# Changing a nanobody at its interface with acyl carrier protein

The target is acyl carrier protein from Mycoplasmatota.

Target sequence: MKKLIYDKLRSFTNKSFKDDDDIYSIGIDSLDFVELITDVEEKYKIEITDEELLKVKTVKDVVDLIESKLQK

Starting nanobody, numbered sequentially along the chain: QVQLQESGGGLVQAGGSLRLSCAASGRTESIWMIGWFRQAPGKEREFVATIFWLFGDTYYTDSVKGRFTISRDNAKNTVYLQMNSLKPDDTAVYYCAASVSLRAPFDSPGGYAYWGQGTQVTVSS

Modelled complex:
């Protein structure tokens, strides 16, 4: 799942990034972020709340949040 | 909750400039975006500009692109609308608004939960 999320993020930005990078500073915009979250929710039939999204800070946080929803 | 207070409106001649301020207070950590809307007499409230709080990306209605700039001062929880090359058609009450949802439509009043009281901008010919 990490590779799929990274591939989607790479579709939005030319900047390189890694797990520890601030997700808000890797060159994606708010519409890109919403697209990522919505696509993942639809594909895997999961729900991610705005409250959970507000806690995200790094690229790793996005991956960890999505994976935690898949292990229900 | 979130409280918003606009300031900086006034009377200005066409071609002039004004800077509006929107000071946010309360639970500002839950804000995803702050936008500016305007309402002229007899018209519906229309989208002007929005800045996303965490990403910093900005969006404008076509009629103000190149003339208006929305910006944010992170230290003050304050959003600015710099309005240049003002036209009589820009005359309206300007409102700032805050959304607490990233997924709300940024260009519609319905996407915003909290509103300021408005500040009058009048552009004379």
């Amino acid at each position: 799942m990490k590779k799929l999320i990274y591939d989607k993020l790479r579709s939005f930005t030319n900047k390189s990034f890694k797990d520890d990078d601030d997700i808000y500073s890797i060159g994606i915009d708010s519409l890109d972020f919403v697209e990522l979250i919505t696509d993942v929710e639809e594909k895997y039939k999961i729900e991610i709340t705005d409250e959970e999204l507000l806690k995200v800070k790094t690229v790793k946080d996005v991956v960890d949040l999505i994976e935690s929803k898949l292990q229900k | 909750q979130v409280q918003l207070q606009e300031s900086g409106g006034g009377l200005v001649q066409a071609g002039g400039s004004l800077r509006l301020s929107c000071a946010a207070s309360g639970r500002t950590e839950s804000i995803w975006m702050i936008g500016w809307f305007r309402q002229a007499p007899g018209k519906e409230r229309e989208f002007v500009a929005t800045i996303f709080w965490l990403f910093g990306d900005t969006y404008y209605t076509d009629s103000v692109k190149g003339r208006f700039t929305i910006s944010r001062d992170n230290a003050k929880n304050t959003v600015y609308l710099q309005m240049n090359s003002l036209k009589p058609d820009d005359t309206a009450v300007y409102y700032c608004a805050a959304s607490v949802s990233l997924r709300a439509p940024f260009d519609s009043p319905g996407g915003y939960a909290y509103w300021g009281q408005g500040t009058q901008v009048t552009v004379s010919s």

All structures and binding effects here are computed predictions, not experimental measurements.

## Candidate 1: S30L and R103L

Binder Ser30, in CDR1, grazes target Leu54. Binder Arg103, in CDR3, forms salt bridges with target Glu41 and Asp50 and a hydrogen bond to the Ile48 backbone. Is complex formation favoured or disfavoured by S30L with R103L?

Result: Neither; predicted binding is about the same. The starting design remains the reference, the best design so far.

Binder Leu30 stays marginal, while Leu103 rests against target Val34 and Thr38, and binder Leu102 gains a backbone hydrogen bond to target Asp50. These contacts may offset the lost salt bridges.

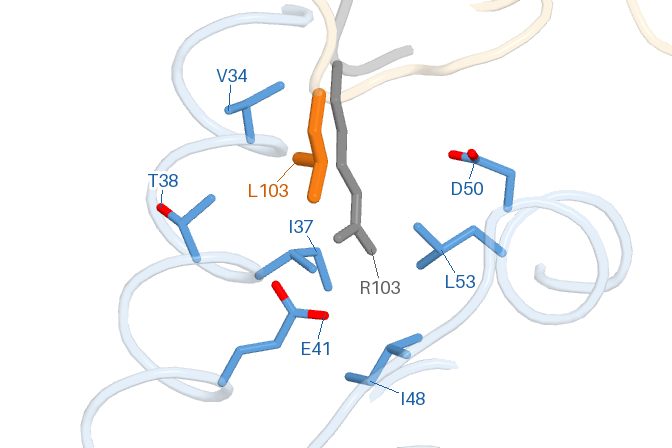
R103L near target Val34, Thr38, Glu41 and Asp50, with the old side chain gray, the new one orange and target residues blue. Throughout, dashed lines are the polar contacts of just the one model drawn; the description keeps to bonds found in a majority of the models.

## Candidate 2: S30M and L102I

Binder Ser30 lies at the fringe, and Leu102 in CDR3 touches target Phe33 and Val34. If you tried S30M with L102I, what would you anticipate?

Result: A predicted improvement. Both changes enter the reference.

Met30 is still peripheral, and Ile102 keeps the same partners. Branched isoleucine may fit this hydrophobic helix face better, but the contacts neither explain the gain nor separate the changes.

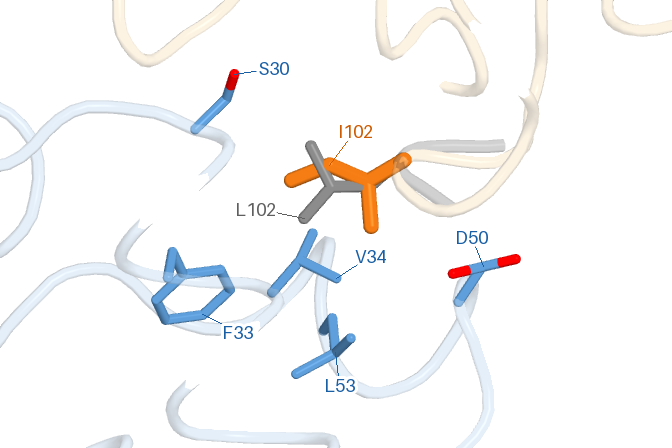
L102I beside target Phe33 and Val34.

## Candidate 3: R103Y

Binder Arg103 pairs with target Glu41 and Asp50. Does R103Y reduce affinity?

Result: Yes, predicted affinity decreases. The reference stays.

Tyr103 lies against target Ile37, Thr38 and Asp50 and hydrogen-bonds to Glu41 and the Ile48 backbone. Binder Tyr59 gains a hydrogen bond to target Asp29, but Ile102 loses target Phe33. In this setting, the new contacts apparently fall short of replacing the old.

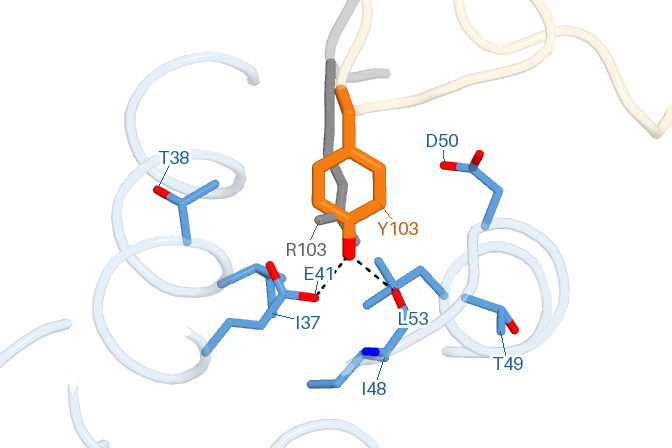
R103Y among target Ile37, Thr38, Glu41, Ile48 and Asp50.

## Candidate 4: L54Y

Binder Leu54, in CDR2, leans on Tyr24 in a target loop. Does L54Y favour or disfavour the complex?

Result: Neither; predicted binding hardly moves, and the reference is unchanged.

Tyr54 meets the same target residue, so the ring seems to add little by itself.

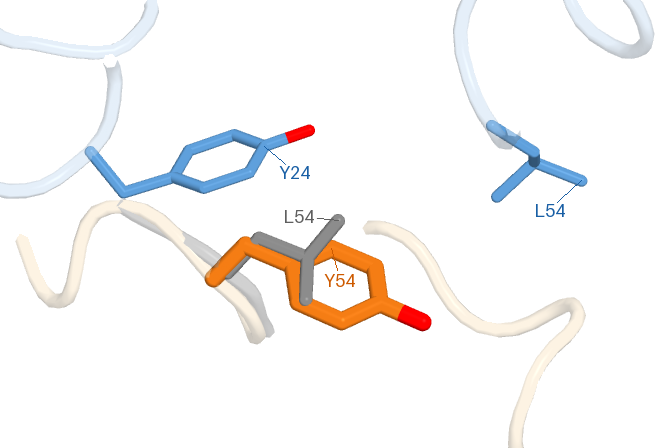
L54Y next to target Tyr24.

## Candidate 5: L54Y and F55M

Binder Leu54 touches target Tyr24, while its neighbour Phe55 nestles among target Tyr24, Ile28, Asp29, Ser30 and Phe33. What would you expect from L54Y with F55M?

Result: A large predicted decline. Neither change is kept.

Both new residues retain their partners, but binder Trp32 loses target Leu53 and Leu54. Since L54Y alone is neutral, F55M is the likely cause: a flexible chain may fill this site less well than a flat ring.

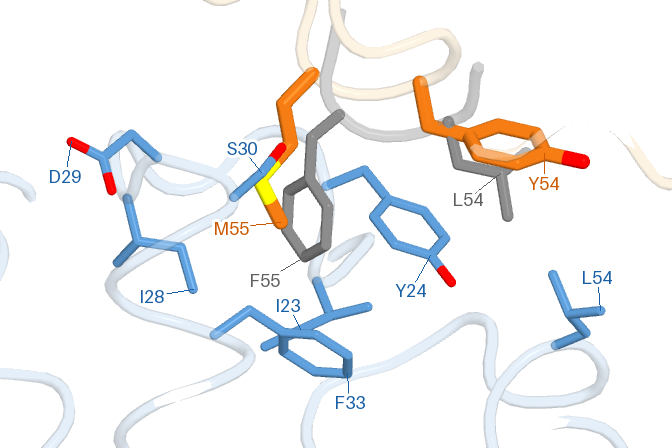
F55M and L54Y near target Tyr24, Ile28, Asp29, Ser30 and Phe33.

## Candidate 6: F52L and Y59N

In CDR2, binder Phe52 contacts target Ser30, and Tyr59 covers target Leu31. Do F52L and Y59N together weaken binding?

Result: Yes, predicted affinity falls sharply. The reference stands.

Leu52 still reaches target Ser30, but Asn59 has no stable partner. Uncovering hydrophobic Leu31 may be costly, though this pair cannot assign blame.

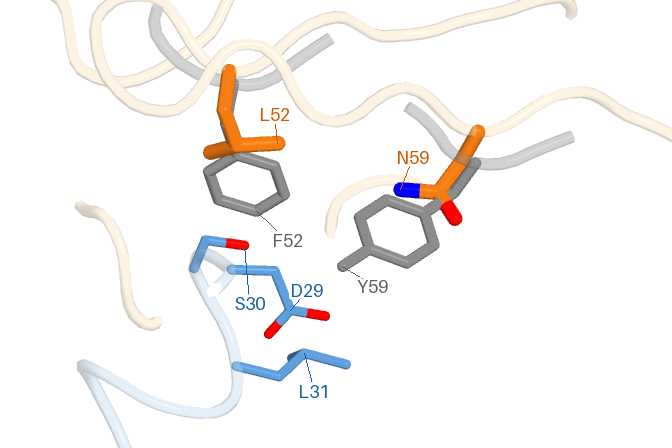
F52L and Y59N near target Asp29, Ser30 and Leu31.

## Candidate 7: Y59F

Binder Tyr59 sets its ring against target Leu31. Is the complex favoured or disfavoured when Y59F removes the hydroxyl?

Result: Strongly disfavoured in the prediction. Tyr59 stays.

Phe59 still touches Leu31, while binder Trp32 and Ile102 swap target partners. The hydroxyl may help position the binder near target Asp29, but it makes no steady hydrogen bond to the target in the reference, so the contacts leave this drop largely unexplained.

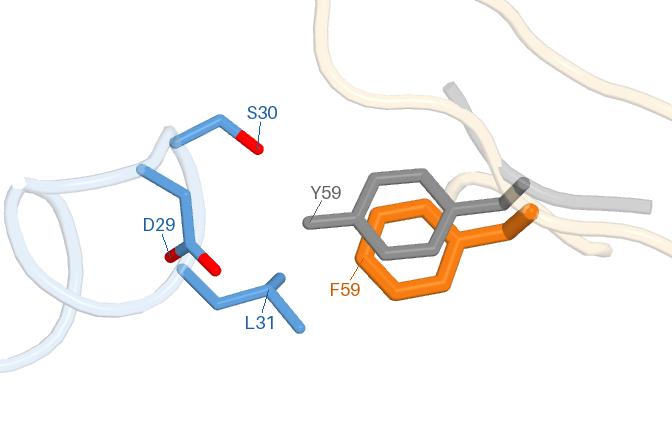
Y59F beside target Asp29 and Leu31.

## Candidate 8: Y59Q

Binder Tyr59 offers target Leu31 an aromatic ring with a polar tip. What would you anticipate from the amide of Y59Q?

Result: A steep decline in predicted binding, so the change is dropped.

Gln59 only brushes Leu31. Taken with Y59F, this suggests that the position needs both ring and hydroxyl.

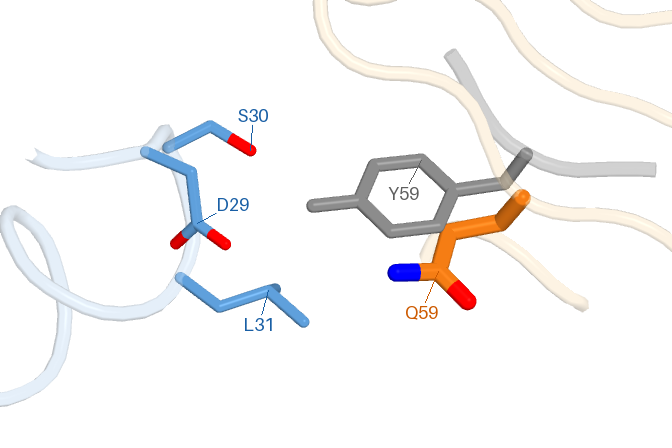
Y59Q near target Asp29, Ser30 and Leu31.

## Candidate 9: Y59N and S101G

Binder Tyr59 contacts target Leu31, and Ser101 in CDR3 hydrogen-bonds to target Asp50. Does Y59N with S101G reduce affinity?

Result: Yes, predicted affinity drops greatly. The reference holds.

Asn59 finds no lasting contact, and Gly101 lacks the hydroxyl that bonded to Asp50. Losing Tyr59 could suffice, leaving glycine's share unknown.

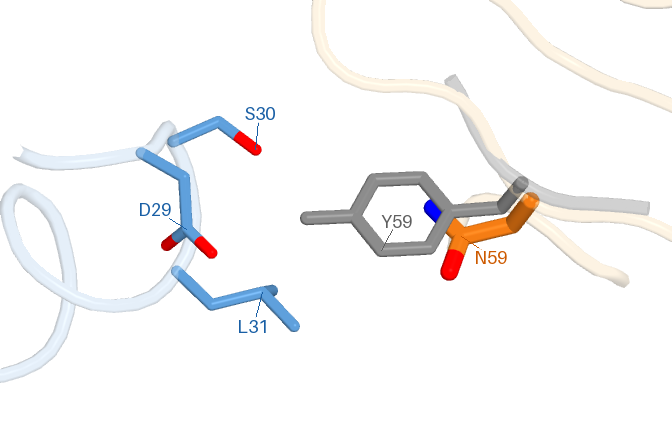
Y59N near target Asp29, Ser30 and Leu31.

## Candidate 10: R103D and F106L

Binder Arg103 bridges target Glu41 and Asp50, while Phe106 in CDR3 skims target Leu31. Do R103D and F106L favour or disfavour association?

Result: The model strongly disfavours it. Both are discarded.

Asp103 brings negative charge close to target Asp50, and binder Ser101 loses its hydrogen bond there. Leu106 remains marginal. Repulsion is the likeliest explanation, although neither change is tested alone.

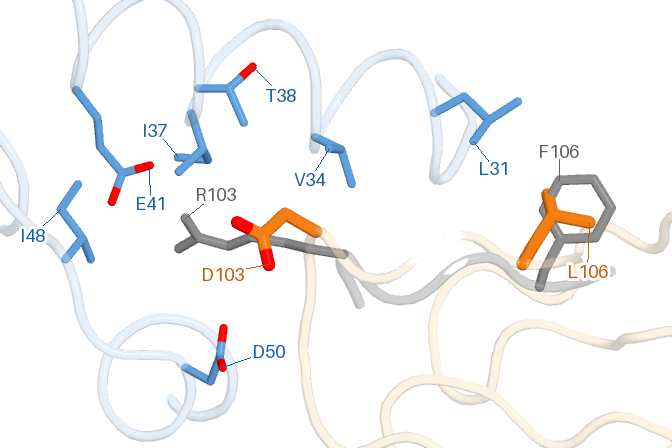
R103D and F106L with target Leu31, Glu41 and Asp50.

## Candidate 11: D57S and S101G

Binder Asp57, in CDR2, sits near the like-charged target Asp29 and hydrogen-bonds to the side chain and backbone of target Ser30. Binder Ser101 bonds to target Asp50. What would you expect from D57S with S101G?

Result: A large predicted decline, leaving the reference as it is.

Ser57 and Gly101 scarcely reach the target. Their lost hydrogen bonds probably outweigh any relief from repulsion.

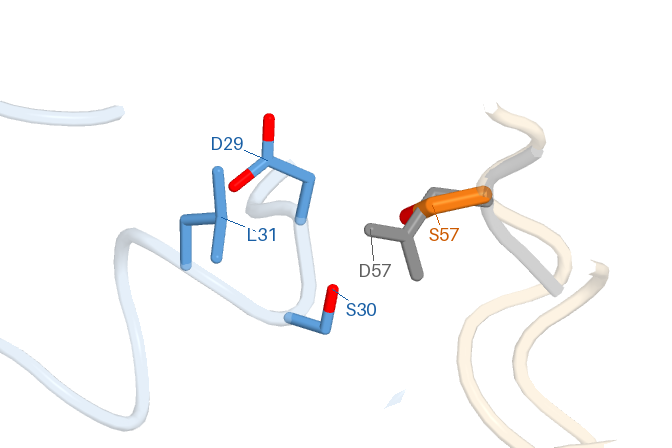
D57S beside target Asp29 and Ser30.

## Candidate 12: L54Y and R103Y

Binder Leu54 meets target Tyr24, and Arg103 pairs with target Glu41 and Asp50. Does combining L54Y and R103Y lower affinity?

Result: No, predicted affinity increases. Both changes join the reference.

Tyr54 keeps target Tyr24. Tyr103 contacts target Ile37, Thr38, Asp50 and Leu53 and hydrogen-bonds to Glu41 and the Ile48 backbone. Binder Ile102 adds a backbone hydrogen bond to target Asp50 and, unlike with R103Y alone, retains Phe33. Neither change helps singly, so perhaps together they seat the binder better.

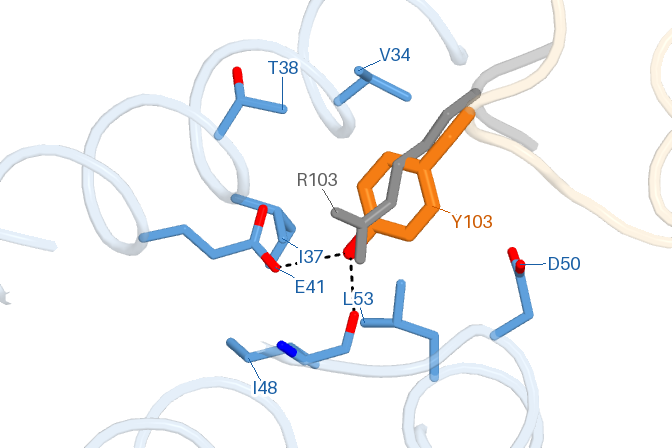
R103Y among target Ile37, Thr38, Glu41, Ile48, Asp50 and Leu53.

## Candidate 13: F55V and Y103W

Binder Phe55 fills the site between target Tyr24 and Phe33, and Tyr103 bonds to target Glu41 and Ile48. Is the complex favoured or disfavoured by F55V with Y103W?

Result: Heavily disfavoured in the prediction. Neither is adopted.

The model cannot place this binder reliably, so its contacts are unknown. Valine may be too small, or tryptophan too bulky and missing a useful hydroxyl.

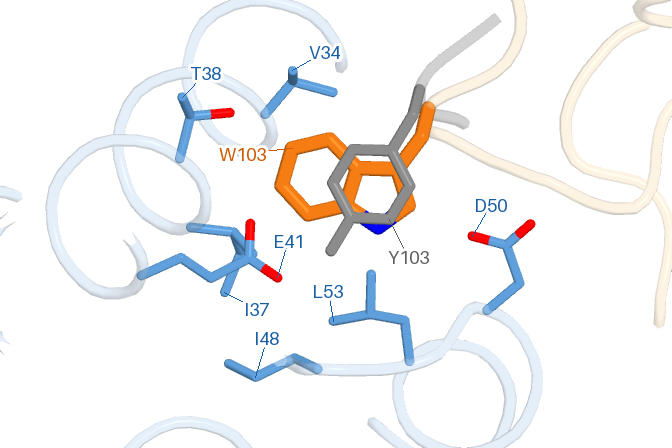
Y103W with target Ile37, Thr38, Glu41 and Asp50.

## Candidate 14: Y54N and Y103R

Binder Tyr54 touches target Tyr24, and Tyr103 lies along target Ile37 and Thr38. If you tried Y54N with Y103R, what would you anticipate?

Result: A predicted decline. The reference keeps both tyrosines.

Asn54 still meets Tyr24 and Arg103 restores the salt bridges, but binder Ile102 loses target Phe33 and its backbone bond to Asp50. This fits the idea that the tyrosines work together.

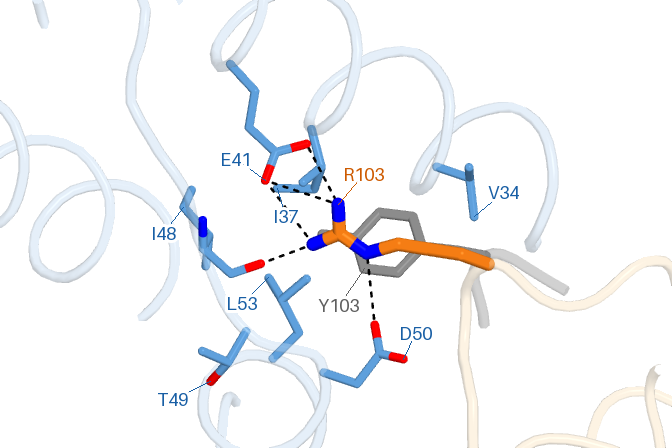
Y103R near target Glu41, Ile48 and Asp50.

## Candidate 15: F106Y

Binder Phe106 makes only glancing contact with target Leu31. Does F106Y reduce affinity?

Result: No, predicted affinity seems steady. The reference retains Phe106.

Tyr106 settles more fully against Leu31, but this apparently peripheral contact brings no clear benefit.

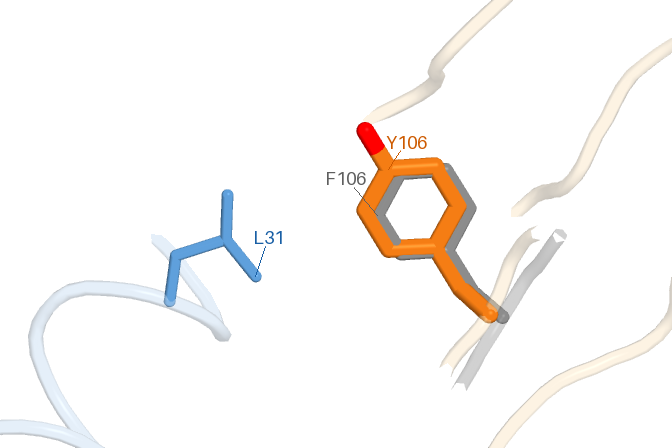
F106Y beside target Leu31.

## Candidate 16: D57L and S101K

Binder Asp57 hydrogen-bonds to target Ser30, and binder Ser101 to target Asp50. Do D57L and S101K favour or disfavour binding?

Result: Predicted binding is far weaker, and the reference stays.

No dependable arrangement of the complex emerges. Leucine cannot make aspartate's hydrogen bonds, and lysine may be too long despite its complementary charge. Either could be responsible.

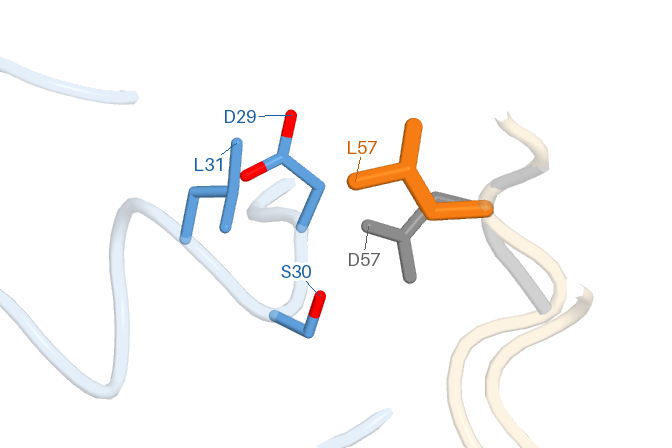
D57L near target Asp29 and Ser30, with the variant laid onto the earlier design's pose.

## Candidate 17: F52A

Binder Phe52 rests against target Ser30. What would you expect from shortening it with F52A?

Result: A predicted improvement. Ala52 enters the reference.

Ala52 hardly reaches target Ser30. Binder Trp32 gains target Phe33, while binder Ile102 trades Phe33 for Ile37 and Leu53. Removing bulk may let the neighbouring loops settle better.

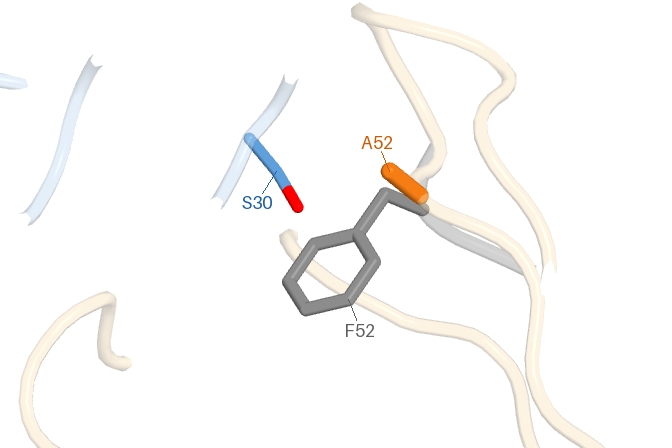
F52A beside target Ser30.

## What this target wants from a binder

Candidate 17 is the best design, carrying S30M, F52A, L54Y, L102I and R103Y. It is predicted to bind far better than the start, with a confidently modelled interface.

Final sequence: QVQLQESGGGLVQAGGSLRLSCAASGRTEMIWMIGWFRQAPGKEREFVATIAWYFGDTYYTDSVKGRFTISRDNAKNTVYLQMNSLKPDDTAVYYCAASVSIYAPFDSPGGYAYWGQGTQVTVSS

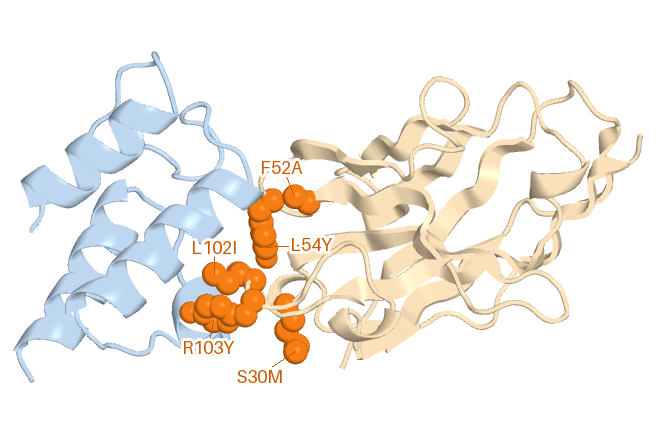
The final complex, with the target pale blue, the binder pale orange and side chains that differ from the start as orange spheres.

In CDR2, the predictions favour aromatic Phe55 between target Tyr24 and Phe33, tyrosine specifically at position 59 against target Leu31, and small alanine at position 52. They also favour keeping the hydrogen bonds from binder Asp57 to target Ser30, despite nearby Asp29, and from binder Ser101 to target Asp50, although neither position is tested alone.

Along the target's helices, they favour hydrophobic contact from binder Trp32 and Ile102, plus a residue at 103 that can hydrogen-bond to target Glu41 and the Ile48 backbone. Tyrosine beats arginine there only when paired with binder Tyr54. Binder positions 30 and 106 appear peripheral.

The predictions argue against replacing binder Tyr59, losing the ring at 55, removing the hydrogen bonds at 57 and 101, or putting negative charge at 103 beside target Asp50.